# Interface review of a nanobody against a bacterial macro domain protein

The target is a bacterial macro domain-containing protein, possibly just one domain of it.

Target sequence: MSENEVITSRLHAVQVEVALVLGDLTVEVVDAIVNAANNHLAHGGGVAGAICRRGGPSIQRESYTRAPVPVGEATWTSAGDLNAKYVIHAVGPRWGEGDEDEKLANAVQSSLDIANRPDLEIKTVSMPAISTGIFGFPLKRAAEVILSAIHDWLNSHPDTQLKIIRLCLFDRQTLNTFDSLLDDCFGD

Starting nanobody (VHH), numbered sequentially like the target: QVQLVESGGGLVQAGGSLRLSCAASGSISSIDEMGWYRQAPGKERELVAAIELGNGFTYYADSVKGRFTISRDNAKNTVYLQMNSLKPEDTAVYYCAASDGYKQLLYWGQGTQVTVSS

The predicted pose of the binder on its target:
């Protein structure tokens, strides 16, 4: 686990790479890291907790000035000591609340909308499997929704400045699930 | 490796109370979120309550808000679910879950049965 590894990638027709990365999101070297946030932007556990532990307290302080953020939406903060310029805080659904697929897709696409802002000058973004921790989104279903949301977003933003969207997944089982679905969404 | 041991389940009349406990042990230093799921026969497993261990932020499913309380005892590495005003609809196997934050892995207990008689 000392370094992140690109396992698979595909080039979307709009010339943006979508990569599956095995590793730790908090050590990614990218312009923006996407946080799997709750709607209060209280970063006490999960990916959010790891981001704040590595990045330092400024991320949480800035987040409180932007909270609350509705499920399906996103905001952004500075990235503190992380190897990124920004953290994009995307708020995914909890499984069982209703309309979870739409809400997860919206959270992914809201984060890409922020990453696509010209004034932020983001070309590389790394995101986790949003909502698949304690929020309980079933892994395979979440992977289908996330990959389809990225694909659809790219189709509707052919002039995007983004060069790479990385899906950074800590464990092999999660990565294998996304890998098994990658060609269905981004297939040859 | 993380081990989760649930206790406190049983049979109770409607309107009664139970307290579930989940003790965590093993390689728990990176566990930063814990919670309770339940699964009734023929139904999908659903998240009931969760707590972020670093800041105490809690989540409750709508069906249990106001009746159930999740809490923690950091000294014992134990999470509790206090279940009040129990209804027959709360009958299920209750599973403790723990999350290793950036691995996005859930560890599961073996489950404890809660049966609410009318």

All structures and binding effects described here are inferred by computation, not observed in experiments.

## Round 1: Y102->R

Y102->R, in the binder's CDR3, leaves predicted affinity essentially unchanged. The tyrosine rests against target D24, A50 and F170, whereas arginine only grazes F170. Binder framework residue Y37 gains contact with target G136. Since the ring can go at little cost, tyrosine probably makes only modest use of this site. The starting design remains the running best.

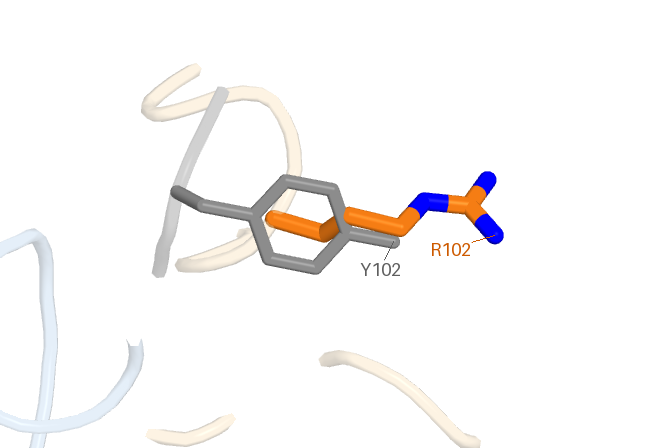
Y102->R, with the old binder laid onto the new pose and the old side chain in gray and the new in orange; target residues, blue in these close-ups, are too distant to be drawn here. Here and below, any dashes link polar atoms that lie close in one sampled model; a bond that most other predictions lack is treated as absent in the text.

## Round 2: F57->V/S99->T

Together, F57->V in CDR2 and S99->T in CDR3 are predicted to diminish binding greatly. Binder F57 lies across the target loop residues N38, H40 and A42, while S99 just brushes target I134. The variant has no reliable pose, so its contacts are unknown. Valine removes a broad aromatic face and threonine adds a branch close to the backbone, but their effects cannot be separated. Neither is kept.

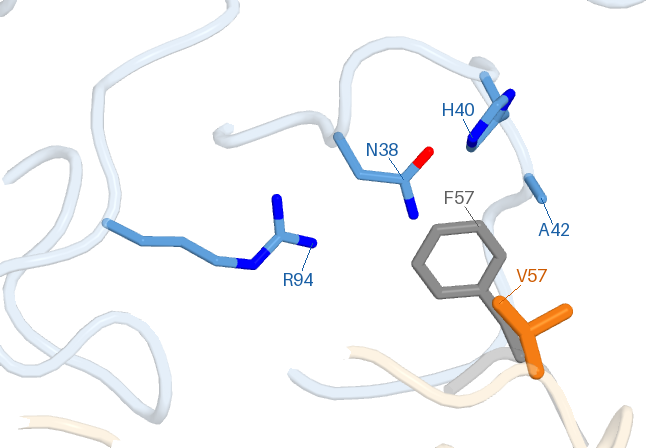
F57->V with target N38, H40, A42 and R94.

## Round 3: Y59->D

With Y59->D in CDR2, predicted affinity increases. The tyrosine simply leans on target R94; aspartate keeps that contact and adds a salt bridge. Pairing opposite charges likely serves this loop arginine better than a neutral ring does. Elsewhere, binder Y102 gains contact and a hydrogen bond with target R53, while binder N55 eases away from target G44. The D59 design becomes the running best.

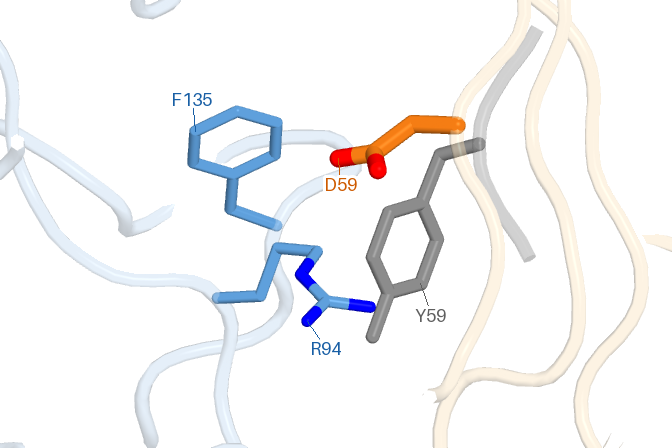
Y59->D with target R94 and F135.

## Round 4: G101->S

Predicted affinity is far lower after G101->S in CDR3. The glycine sits in light contact with target G46, V47, A50 and R53, where a glycine-rich loop runs into a helix. With serine, the complex cannot be modelled with confidence. There may be no room for even a small side chain, or CDR3 may need a backbone shape that glycine adopts most easily. G101 stays.

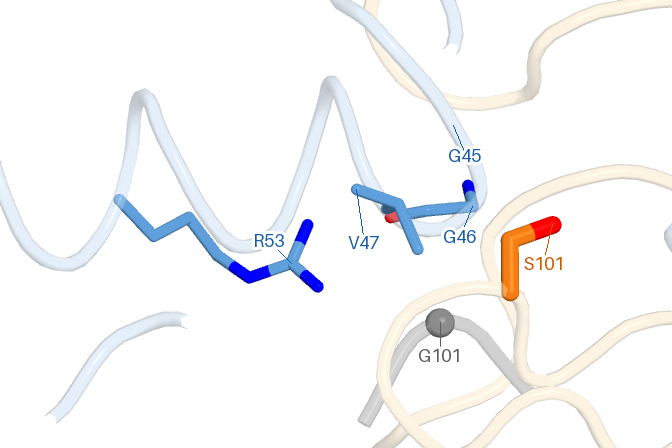
G101->S, with the variant laid onto the earlier design's pose, beside target G45, G46, V47 and R53.

## Round 5: F57->G

F57->G is predicted to diminish binding sharply. Glycine retains none of the ring's contacts with target N38, H40 and A42, and binder Y102 also loses its hold on target R53. Unlike round 2, this isolates position 57, and it suggests that covering this target loop with a large, flat side chain is a major support of the interface. The running best keeps F57.

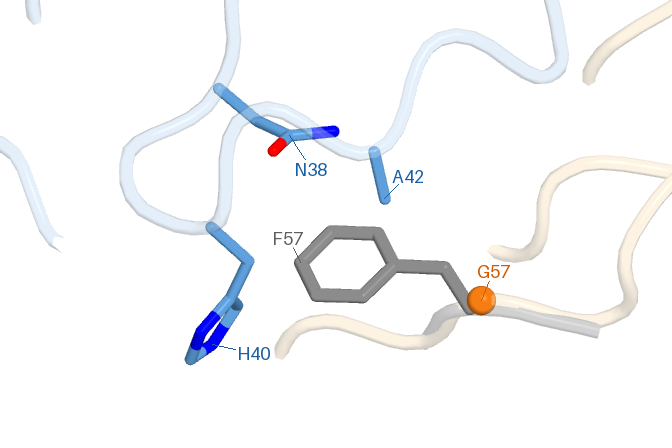
F57->G with target N38, H40 and A42.

## Round 6: N55->R

The CDR2 replacement N55->R is inferior by the score. Asparagine lightly touches target A42, H43 and G44. The longer arginine reaches a different patch, meeting target Q60 and hydrogen bonding to target Y64. Binder E33 gains contact with target G45, but binder Y102 loses its contact and hydrogen bond with target R53. The new interactions apparently do not repay those losses, perhaps because a flexible, exposed side chain is costly to hold still. N55 is retained.

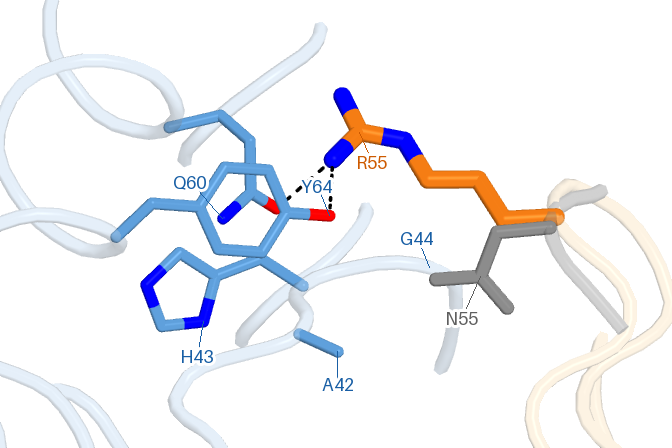
N55->R with target A42, H43, G44, Q60 and Y64.

## Round 7: Y102->L

Y102->L is predicted to boost binding. In the running best, the tyrosine touches target A50 and R53 and hydrogen bonds to R53. Leucine gives up R53 and settles among target D24, V47, A50 and F170. Apart from D24, these are nonpolar residues, and a compact hydrophobic side chain plausibly fits them better than tyrosine or the arginine of round 1. The R53 hydrogen bond is therefore dispensable, which also cautions against blaming its loss for rounds 5 and 6. L102 joins D59 in the running best.

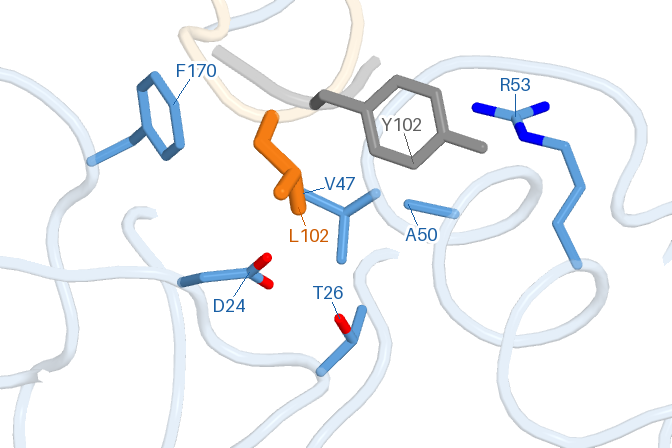
Y102->L with target D24, T26, V47, A50, R53 and F170.

## Round 8: E33->F

Predicted affinity decreases steeply with E33->F in CDR1. The glutamate lies against target I134, yet offering that nonpolar residue a hydrophobic partner yields no dependable pose. The ring may be too bulky, or the carboxylate may have a polar role, but the contacts do not settle the cause. E33 stays.

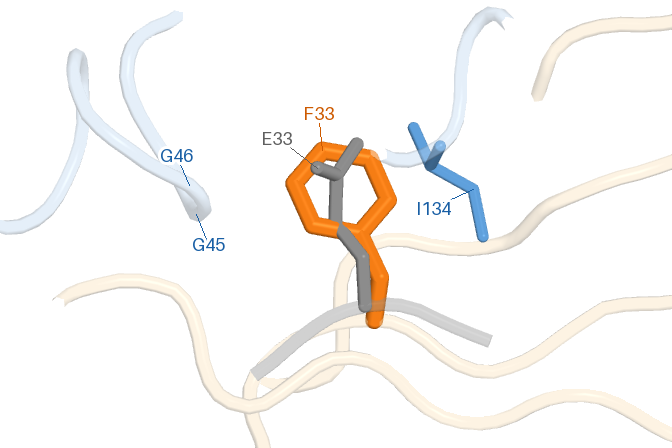
E33->F with target G45, G46 and I134.

## Round 9: E52->H

E52->H, in CDR2, is far inferior by the score. Glutamate hydrogen bonds to target N38 and to the backbone of target G44. Histidine keeps the G44 bond and touches G45, but loses N38.

The change spreads across the interface. Binder D32 loses its salt bridge to target R53 and its contact with G45, and binder F57 leaves target H40. In exchange, binder E46 meets target G96, binder L47 forms a backbone hydrogen bond with target W95, and binder N55 bonds to the G44 backbone. This suggests a shifted pose in which the new contacts are poor substitutes for the old. The replacement is dropped.

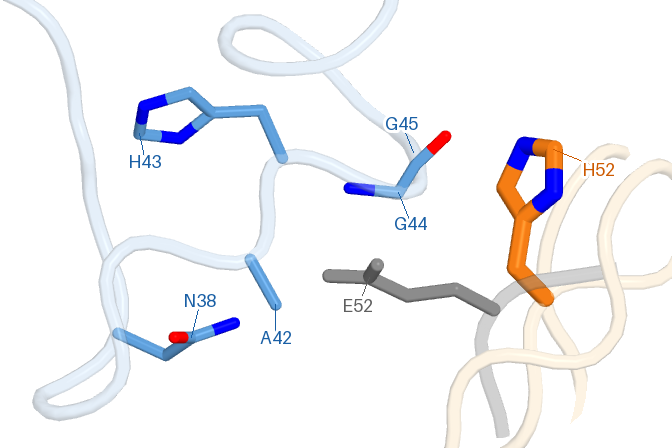
E52->H with target N38, A42, H43, G44 and G45.

## Round 10: E33->L/G101->A

For E33->L in CDR1 combined with G101->A in CDR3, predicted affinity is much lower. Beforehand, binder E33 contacts target I134 and binder G101 skims target G46 and V47; afterwards, no trustworthy pose emerges. Each position has already resisted a single replacement, so either or both could be responsible. The running best is unchanged.

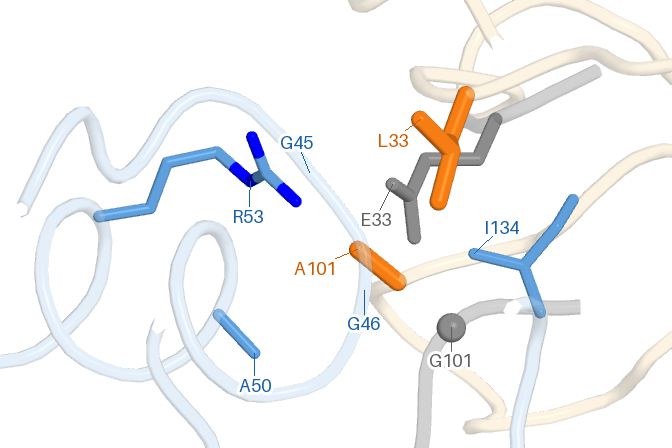
E33->L/G101->A with target G45, G46, A50, R53 and I134.

## Round 11: S99->R

S99->R in CDR3 is predicted to diminish binding severely. Serine makes only slight contact with target I134, and the arginine variant cannot be placed reliably on the target. A long, charged side chain probably has too little room here. As with G101, a residue that makes little contact can still be tightly constrained. S99 is kept.

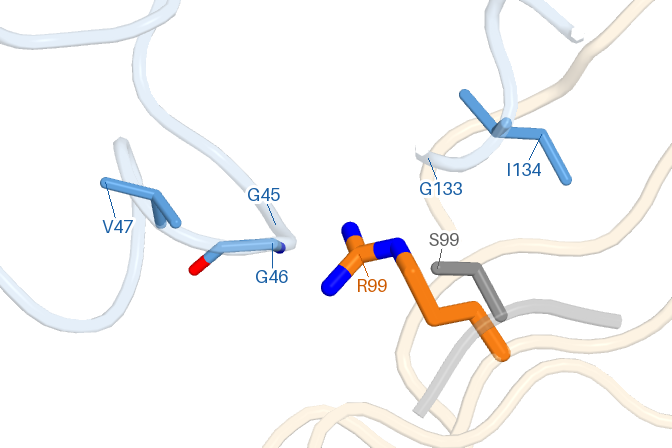
S99->R with target G45, G46, V47, G133 and I134.

## Round 12: E52->Y/L106->T

Pairing E52->Y in CDR2 with L106->T in CDR3 leaves predicted affinity about level. Tyrosine preserves the hydrogen bond to target N38 and contact with G44, though not the G44 backbone bond. Threonine loses the leucine's contact with target I134. Meanwhile, binder E33 gains contact with target G46 and a hydrogen bond to the I134 backbone, and binder R45 forms a hydrogen bond involving backbone with target W95.

Set beside round 9, this hints that reaching N38 matters more than the charge at position 52, although the two replacements could be offsetting each other. Neither is carried forward.

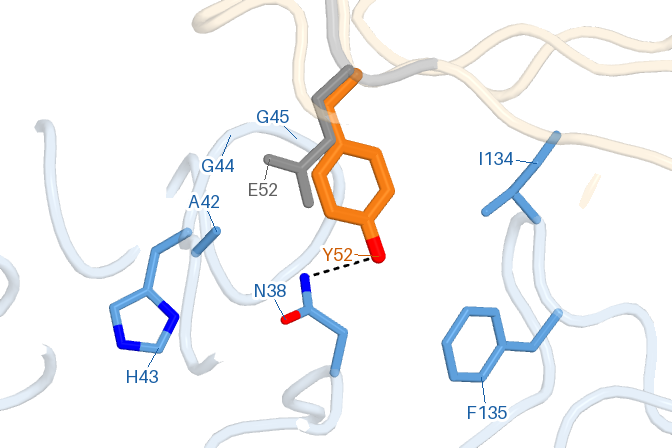
E52->Y with target N38, A42, H43, G44, G45, I134 and F135.

## Round 13: D32->G

Predicted affinity decreases with D32->G in CDR1. The aspartate touches target G45, hydrogen bonds to the G46 backbone and forms a salt bridge with R53. Glycine retains only a faint contact with G45, and binder N55 regaining contact with target G44 does not make up for it. A short acidic side chain seems well suited to linking this loop backbone with the helix arginine. D32 stays.

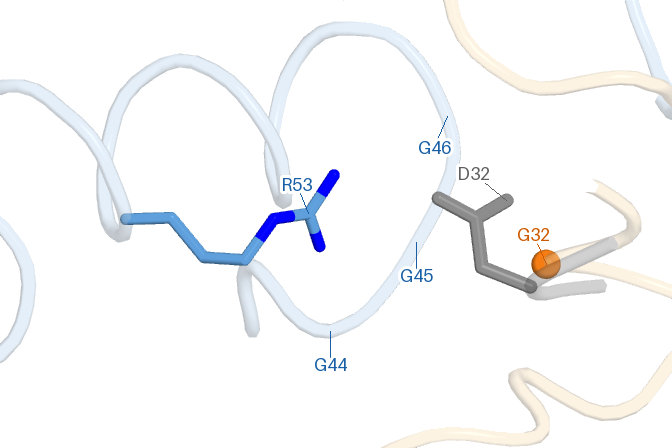
D32->G with target G44, G45, G46 and R53.

## Round 14: F57->Y/S99->G

F57->Y in CDR2 together with S99->G in CDR3 is predicted to boost binding. Tyrosine keeps the ring's contacts with target N38, H40 and A42 and adds a hydrogen bond to H40. Glycine gives up the serine's slight contact with target I134. Elsewhere, binder G54 forms a backbone-to-backbone hydrogen bond with target G44, binder N55 meets G44, and binder L105 reaches target Q173.

The added hydroxyl may improve the fit, and glycine may let the binder sit closer, but neither replacement is tested alone. Both enter the running best.

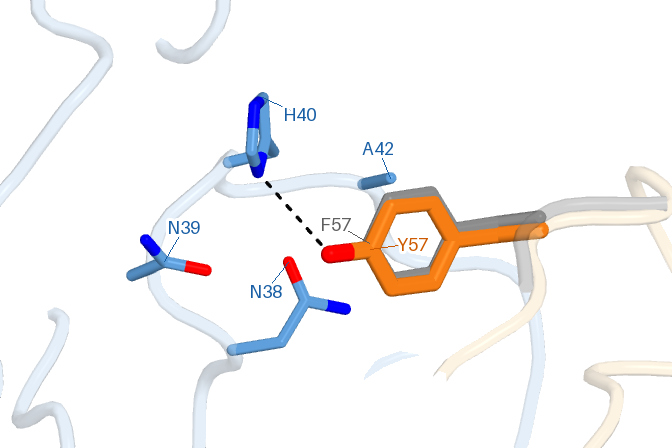
F57->Y with target N38, N39, H40 and A42.

## Round 15: D59->Y

With D59->Y, which restores the original CDR2 residue, predicted affinity is lower. Tyrosine still touches target R94, but the salt bridge is gone. Binder Q104 gains contact with target V47, while binder E44 loses its hydrogen bond to target W95, binder A50 leaves target I134, and binder L105 leaves target Q173. This mirrors round 3 in a different background and strengthens the case for charge pairing with R94. D59 is kept.

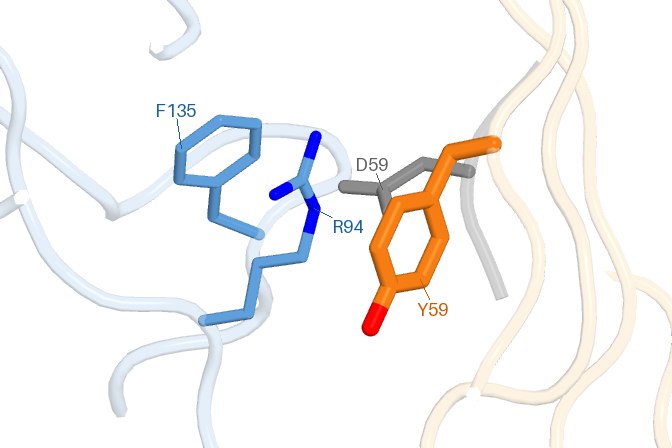
D59->Y with target R94 and F135.

## The design with F57->Y/Y59->D/S99->G/Y102->L

The best design overall comes from round 14. Its predicted affinity is far higher than that of the starting nanobody, and its interface is modelled with confidence.

Final sequence: QVQLVESGGGLVQAGGSLRLSCAASGSISSIDEMGWYRQAPGKERELVAAIELGNGYTDYADSVKGRFTISRDNAKNTVYLQMNSLKPEDTAVYYCAAGDGLKQLLYWGQGTQVTVSS

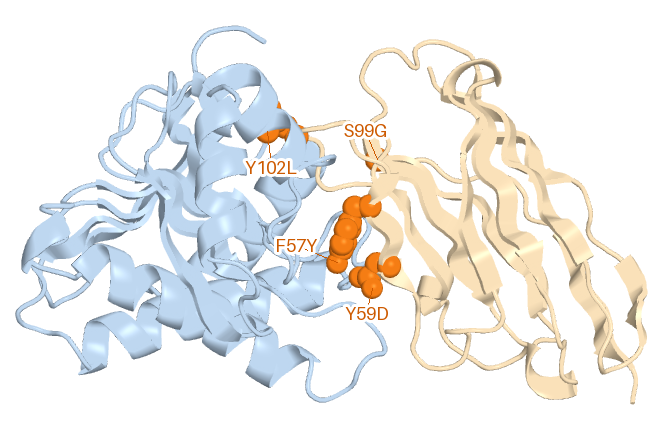
The whole final complex, with the target in pale blue, the binder in pale orange and the side chains that differ from the start as orange spheres.

## What the predictions favor against this target

The predictions favor acidic partners for the target's R53 and R94, supplied by binder D32 and D59. At binder position 57, they favor an aromatic ring over target N38, H40 and A42; the best design uses tyrosine. Position 52 appears to need a side chain that can hydrogen bond to target N38, with glutamate also engaging the G44 backbone. At position 102, compact, hydrophobic leucine is preferred against target V47, A50 and F170.

Near the target's G45–V47 stretch and I134, the predictions favor keeping binder E33, glycine at 101 and a very small residue at 99. The changes to avoid are enlarging 99 or 101, making 33 hydrophobic, removing the ring at 57 or the acids at 32 and 59, and placing histidine at 52 or arginine at 55.

Binder Y37, Q104 and L106 also engage the target loop from A129 to G136 in the final model. None is replaced on its own, so their individual importance remains open.